Designing a minibinder against a VapC family toxin

The surface we are looking at is mostly helical, with a few strand and loop residues, and it mixes hydrophobic side chains with polar and charged ones. It belongs to a VapC family toxin of a type II toxin-antitoxin system from the Rhizobium/Agrobacterium group.

Here is the target: MRRIVVDTNVFVRALVKEASEHGRIAEALLSSATLVVTPTVLLEGEWVMRGIMKISRQTINQLLSAALEISAFEFEQHTSVAVAVRAHAAGMDFADALHVSLTAADETFLTFDKGLVKLAQKHMNSVSVELAS

And here is our starting minibinder, 78 residues long: SSEEEDVAFFFMLMMVALKQDIKKLEKEVKADGNDSETKRKLASLEKKLKTLKQALKEYFKKNGLDDFIDFFDEILDD

The two are predicted to dock like this:
């Protein structure tokens, strides 16, 4: 099976000509490829949903949680992304949760944000997070 | 806007992909009715599809984007 990294802007612009063709294009793509989703695409997607489309936090979290279970989607850093999605469900800003979640086991996430440290220690206790002093 | 169209297409991909996963699991359950793990996964995905469809339908209606609802219904009826 081919593995294609999805660029949302290029993909939509090249494929979207008629409303009735979108479903056929999606089915053809899904039958021929695994779609690799990067943390950067997730970050941009959440920002568009929240900041531009004004979709609620609850709905965004449901979309992200469902996407993680779709077999056609392969997530880079899947374990970290899943932790971030869970922290987001608990009330944490998604960008914050994602950046903290990508910290490796032998690394420490350093921030000046006391609120972030407290939230990460509560919801993401598998990651080392420290307040910068 | 083009960013909103991109996200709408992503929603379409998700719904189609969920439907395809559900159809695959339905075939597996039919082939092996004693596979309780597959039955549980199927029920979980069916619930997610139903929940997402309702949430997106409500969003699109609230914002005057009913054409996207018709899109999802056409695709999911396939």
């Amino acid at each position: 099976m081919r593995r294609i990294v999805v660029d949302t802007n290029v993909f939509v612009r090249a494929l979207v000509k008629e409303a009735s063709e979108h479903g056929r294009i999606a089915e053809a793509l899904l039958s021929s490829a695994t779609l690799v989703v990067t943390p950067t695409v997730l970050l941009e997607g959440e920002w568009v949903m929240r900041g531009i489309m004004k979709i609620s936090r609850q709905t965004i979290n449901q979309l992200l949680s469902a996407a993680l279970e779709i077999s056609a989607f392969e997530f880079e850093q899947h374990t970290s992304v899943a932790v971030a999605v869970r922290a987001h469900a608990a009330g944490m800003d998604f960008a914050d949760a994602l950046h903290v979640s990508l910290t490796a086991a032998d690394e420490t996430f350093l921030t000046f944000d006391k609120g972030l440290v407290k939230l990460a220690q509560k919801h993401m206790n598998s990651v080392s997070v420290e307040l910068a002093s | 806007s083009s960013e909103e169209e991109d996200v709408a297409f992503f929603f379409m991909l998700m719904m189609v992909a969920l439907k395809q996963d559900i159809k695959k699991l339905e075939k597996e359950v039919k082939a092996d009715g004693n596979d309780s793990e597959t039955k549980r996964k199927l029920a979980s995905l069916e619930k997610k599809l139903k929940t997402l469809k309702q949430a997106l339908k409500e969003y699109f209606k609230k914002n005057g984007l009913d054409d996207f609802i018709d899109f999802f219904d056409e695709i999911l009826d396939d």

Every structure here, and every gain, loss or tie, is computed rather than measured. Mutations are always in the binder, and we compare each variant with the reference, meaning the best design so far.

Variant 1. Under M14F, the predicted affinity moves downward. This puts a rigid aromatic ring in place of a flexible methionine in the binder's first helix. Neither the start nor the variant can be placed reliably on the target, so we have no contacts to explain the result. We keep the start.

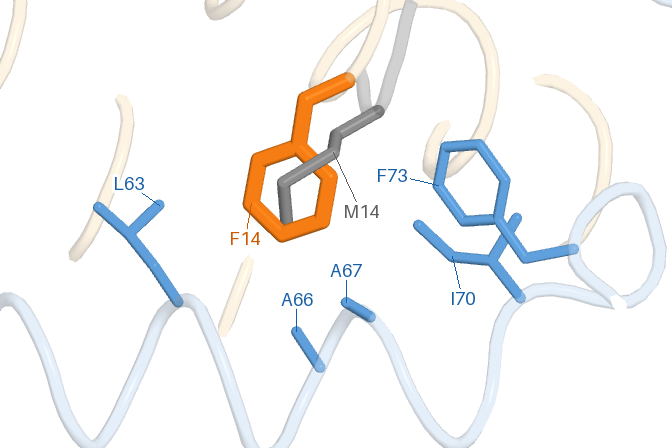
M14F near target L63, A67 and F73, with the old side chain gray, the new one orange and the target's residues blue. These views use one predicted model apiece and draw its polar contacts as dashes; a bond that most other predictions lack is treated as absent in the text.

Variant 2. When A8I/F9D/Q20H/D21E is introduced, predicted binding improves, and we have a new reference. The binder now takes up a definite position. Its I8 grazes target M53, D9 lies against target V12, and H20 meets target E27, L30 and S31. E21 rests on the target's I70 and S71, hydrogen bonding to both the backbone and the side chain of that serine. Such directional bonds may help position the helix, but we cannot credit any single mutation.

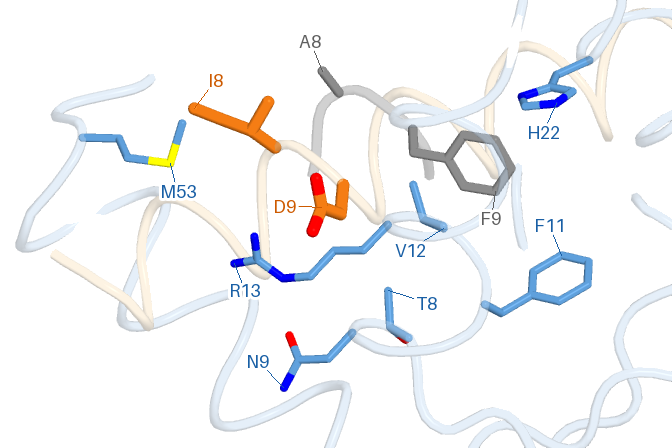
F9D and A8I, with target residues including V12, R13 and M53.

Variant 3. The consequence of E4L/V16I/E21F/A55N for complex formation is a large predicted loss. In the reference, binder E4 touches target M53, binder V16 touches target A26, and binder A55 just reaches target T59. The variant has no dependable placement. Phenylalanine cannot make the hydrogen bonds that E21 offers target S71, which is one plausible cause among these mutations.

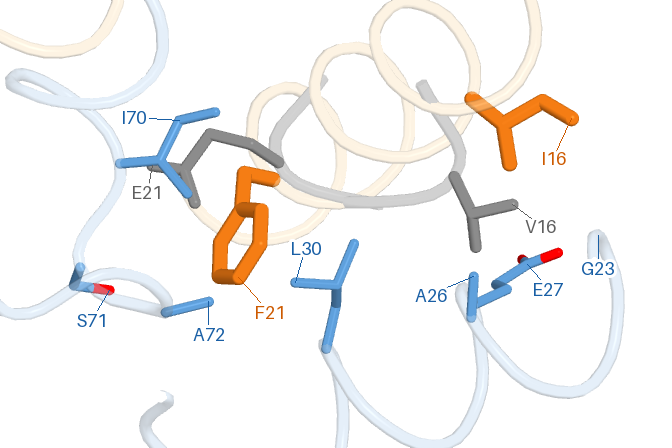
E21F and V16I, with target A26, L30, I70 and S71.

Variant 4. Under L45Y, the computed affinity falls steeply. L45, in the binder's second helix, sits against target E69, and with tyrosine there the complex is no longer well defined. The ring may be too bulky for that spot, or may disturb the binder's own packing. Leucine stays.

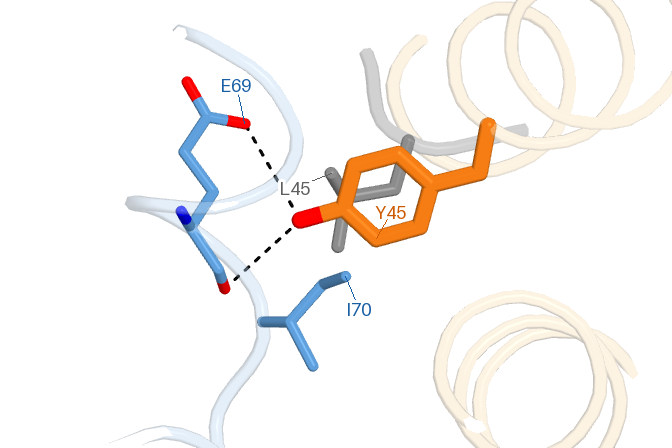
L45Y beside target E69 and I70.

Variant 5. When we bring in F11I/E28K/F71M, modelled binding improves greatly, and all three are carried forward. Binder F11 contacts target M49, M53, I55 and L63, whereas the smaller I11 keeps only M49 and L63. Position 28 has no lasting contact either way, and M71 now brushes target V16 and S20. Elsewhere, binder E4 reaches target I52 and binder Y59 hydrogen bonds to the backbone of target M53, while binder L13 and M14 leave target F11 and A66, respectively. Perhaps a compact residue at 11 lets the helices settle better, though its effect is not isolated.

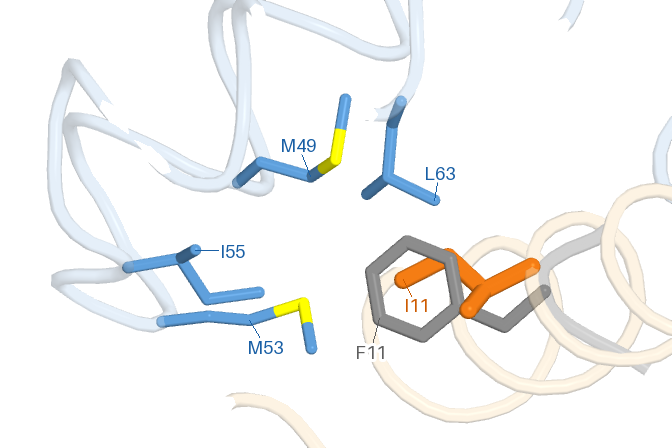
F11I among target M49, M53, I55 and L63.

Variant 6. For E74K, the predicted result is a gain, and this becomes the reference. In the binder's third helix, glutamate only skims target S20, whereas lysine lies against it. Nearby, binder M71 settles on target V16 and I75 on target A19. Binder F10 also reaches target V41, although V7 leaves target M49 and Y59 loses its hydrogen bond. No salt bridge appears for the lysine, so the benefit may come from better seating of this helix.

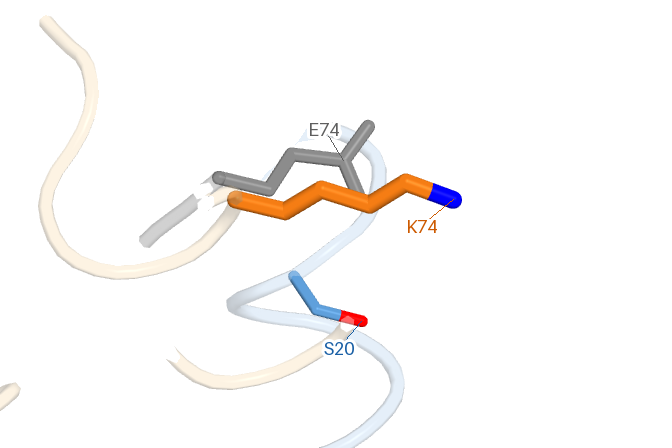
E74K beside target S20.

Variant 7. Under E4Q/F10I/A17Q, the expected affinity drops sharply. Binder F10 covers target V6, V37 and V41, but I10 merely grazes target T8. Binder A17 fits against target L30, I70 and F73, and glutamine keeps only I70. Q4 holds target M53 but loses I52. The whole binder shifts, giving up packing on target R13, M49 and V16. A reasonable reading is that 10 needs bulk and 17 needs to be small, though we cannot divide the blame.

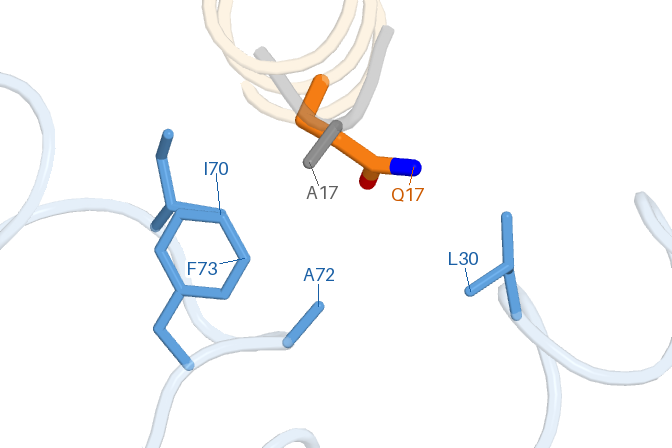
A17Q with target L30, I70, A72 and F73.

Variant 8. When M71S goes into the reference, predicted binding holds about steady. Methionine leans on target V16 and S20, while serine scarcely reaches S20. Meanwhile binder V7 regains target M49, and Y59 regains its bond to target M53. Either these changes offset each other or the methionine contributes little. The reference is unchanged.

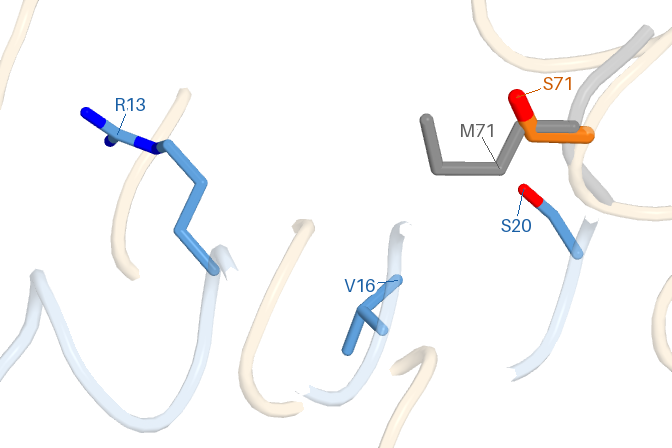
M71S with target R13, V16 and S20.

Variant 9. L18F brings a loss in predicted complex formation. Both side chains touch target A66 and I70, so the ring finds no new partner. Binder F10 loses target V41, I11 loses target M49, and E21 stops packing against target I70, even though binder V7 and Y59 recover their contacts. The extra bulk probably nudges the first helix out of its fit.

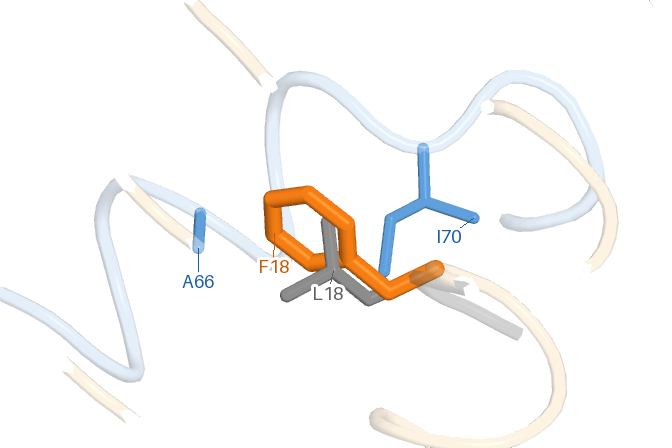
L18F against target A66 and I70.

Variant 10. Under L45V/F68L/M71Q, the computed affinity hardly moves. Valine still touches target E69, position 68 has no consistent target contact, and Q71 only brushes target V16. The binder gains packing from E3, V7 and K48 and loses some from F10, I11 and I75. It looks like an even trade, and we carry none of it forward.

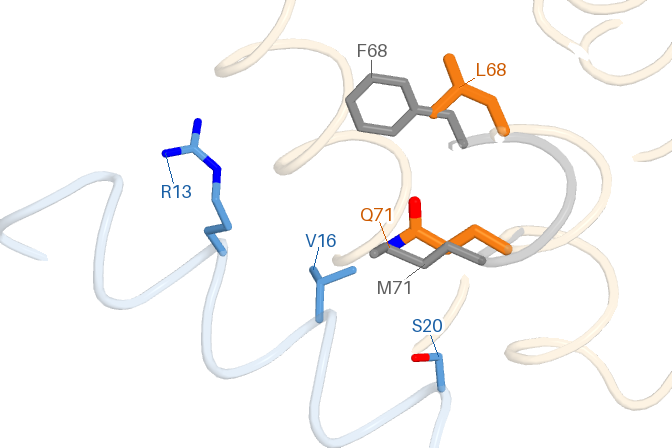
M71Q and F68L, with target R13, V16 and S20.

Variant 11. When I11M is introduced, predicted binding declines severely. Isoleucine contacts target M49 and L63; methionine keeps M49 but exchanges L63 for M53, and binder F10 comes off target V41. Both side chains are hydrophobic, so this single mutation suggests that shape matters here, with a short, branched residue fitting better than a long, flexible one.

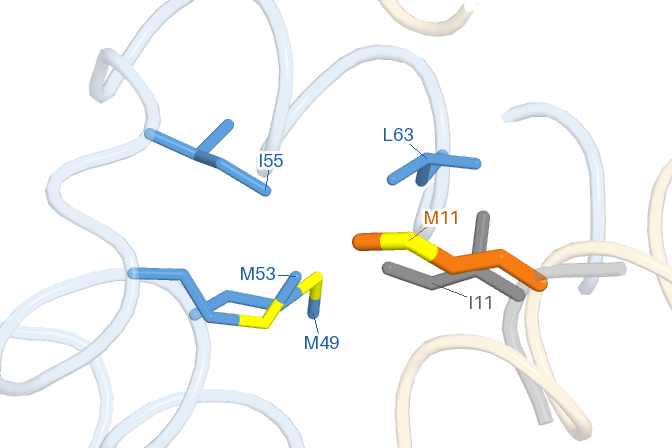
I11M among target M49, M53, I55 and L63.

Variant 12. The modelled consequence of V16W is a loss of binding. The binder's valine rests on target A19, while tryptophan spreads across target L15, E27 and L30. But binder D9 loses its packing on target R13, and F10 loses target V6 and V41. The return of the binder's V7 and Y59 contacts does not make up for it. A large residue, it seems, can win local contact at its neighbours' expense.

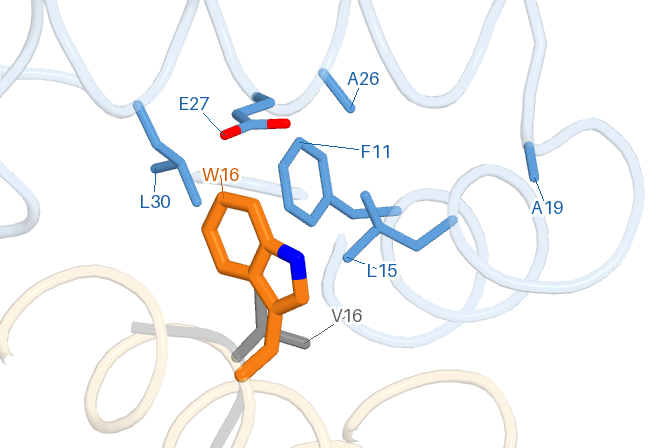
V16W with target L15, A19, E27 and L30.

Variant 13. Under M14I, the predicted affinity moves upward, and we adopt the mutation. Methionine touches target L63 and F73, and isoleucine touches target A67 and F73. Binder V7 now packs against target M49, L13 reaches target V6, and Y59 bonds to the backbone of target M53, all without F10 losing its hold. The compact side chain may let the helix lie more snugly, which would also fit phenylalanine's poorer showing in the starting design.

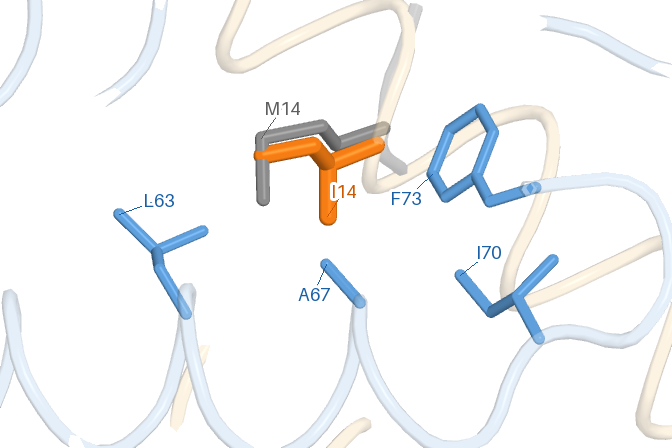
M14I among target L63, A67, I70 and F73.

Variant 14. When E5Y enters this new reference, computed binding declines. Either side chain makes only glancing contact with target R13, and farther along the helix binder H20 loses its hydrogen bond to target E27. Removing a negative charge near the arginine may matter, but the local contacts do not explain the result.

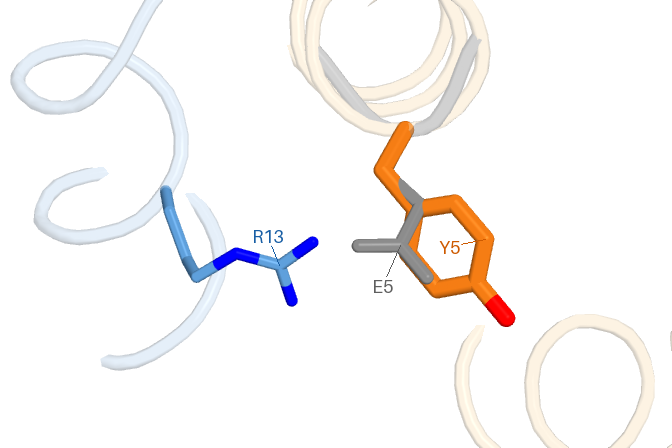
E5Y near target R13.

Variant 15. For V7W/E21Y/K48E, the prediction is a large loss of binding. The variant has no trustworthy placement, so consider what it replaces. Binder V7 nestles among target V48, M49 and M53, E21 hydrogen bonds to target S71, and K48 forms a salt bridge with target E69. Crowding at 7, lost bonds at 21 and charge repulsion at 48 could each contribute.

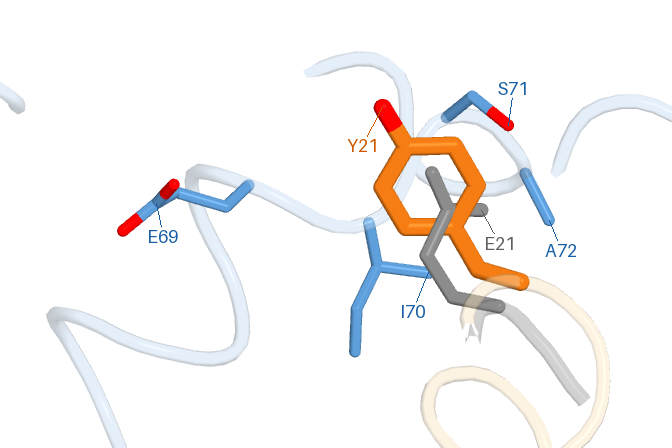
E21Y, with the variant laid onto the earlier design's pose, near target E69, I70, S71 and A72.

Variant 16. Under M15Q/E21D/Y59F, the expected affinity moves far downward. Position 15 gives up a faint contact with target L63. The shorter D21 keeps the hydrogen bonds to target S71 but no longer packs against that loop. F59 still touches target M53 and I55 but lacks the hydroxyl that bonds to the M53 backbone. A salt bridge to target R13 passes from binder D6 to E5, and binder I14 and L18 gain packing as F10 and L13 lose some. Even conservative mutations can be costly together, and we cannot single one out.

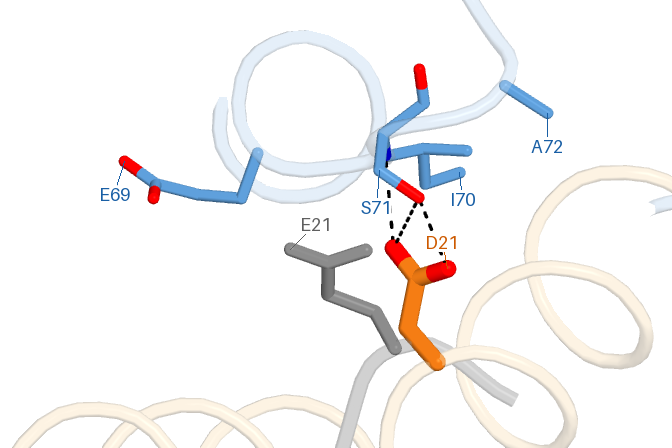
E21D beside target E69, I70, S71 and A72.

Variant 17. When we introduce I75R, predicted binding weakens. Isoleucine lies on target A19 and S20. Arginine instead hydrogen bonds to the backbone of target L15 and forms a salt bridge with target E27. However, binder H20 loses its own bond to that glutamate, and binder L13 and V16 lose packing, although M71 picks up target K17. The arginine may be competing for a partner that is already engaged.

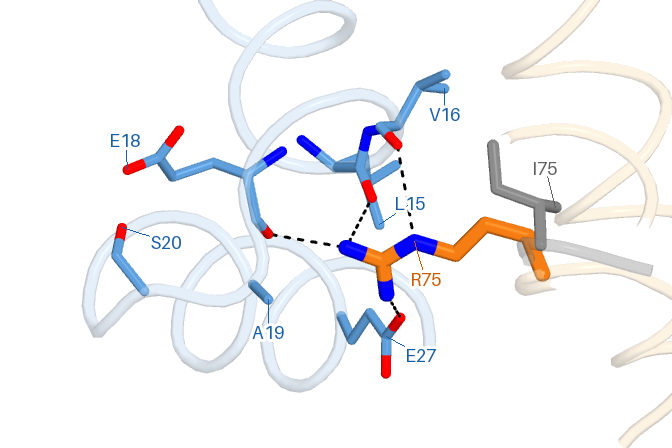
I75R with target L15, A19, S20 and E27.

Variant 18. L45I makes essentially no difference to predicted complex formation, so the reference stands. Isoleucine contacts target E69 as leucine does, while binder I14 adds target L63 and L18 adds target I70, with no evident benefit. Taken with the valine and tyrosine variants, this suggests that the position accepts various aliphatic side chains of modest size.

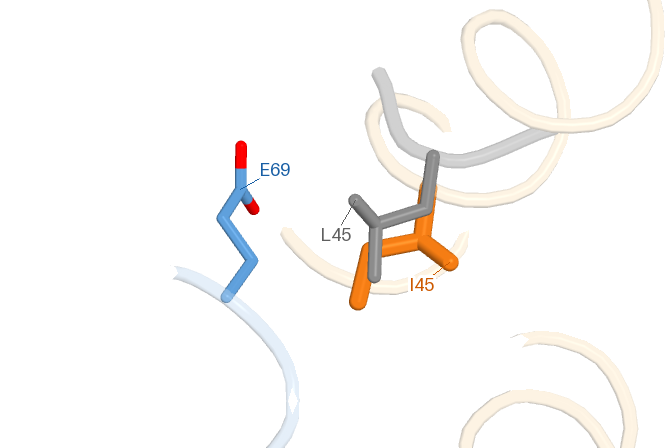
L45I beside target E69.

Our best design, then, is variant 13, which carries A8I/F9D/F11I/M14I/Q20H/D21E/E28K/F71M/E74K. It is predicted to bind far better than the start, with a confidently modelled interface.

Here is its sequence: SSEEEDVIDFIMLIMVALKHEIKKLEKKVKADGNDSETKRKLASLEKKLKTLKQALKEYFKKNGLDDFIDMFDKILDD

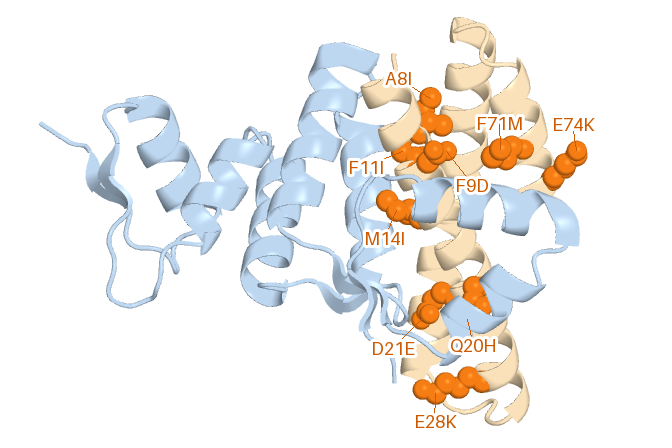
The whole final complex, with the target pale blue, the binder pale orange and the side chains that differ from the start as orange spheres.

So what does this target want? The predictions favor a first helix whose hydrophobic side chains are carefully sized. The clearest evidence is for isoleucine at 11, against target M49 and L63, and at 14, against target A67 and F73. Valine at 16 and leucine at 18 do better than the aromatics tried there. Combined mutations suggest, less firmly, keeping valine at 7, alanine at 17 and the ring of F10, whose contact with target V41 disappears in many poorer variants.

Around that core, the predictions favor matched polar partners: acidic binder residues at 6 and 9 for target R13, histidine at 20 for target E27, glutamate at 21 for target S71, lysine at 48 for target E69, and tyrosine at 59 for the backbone of target M53. None of these is tested alone, whereas lysine at 74, against target S20, helps by itself. Binder position 71 is fairly forgiving, as is 45 among aliphatic residues.

What the predictions discourage is aromatic bulk at binder positions 5, 14, 16, 18 and 45, methionine at 11, and arginine at 75. A new contact appears to be worth having only if the rest of the interface stays in place.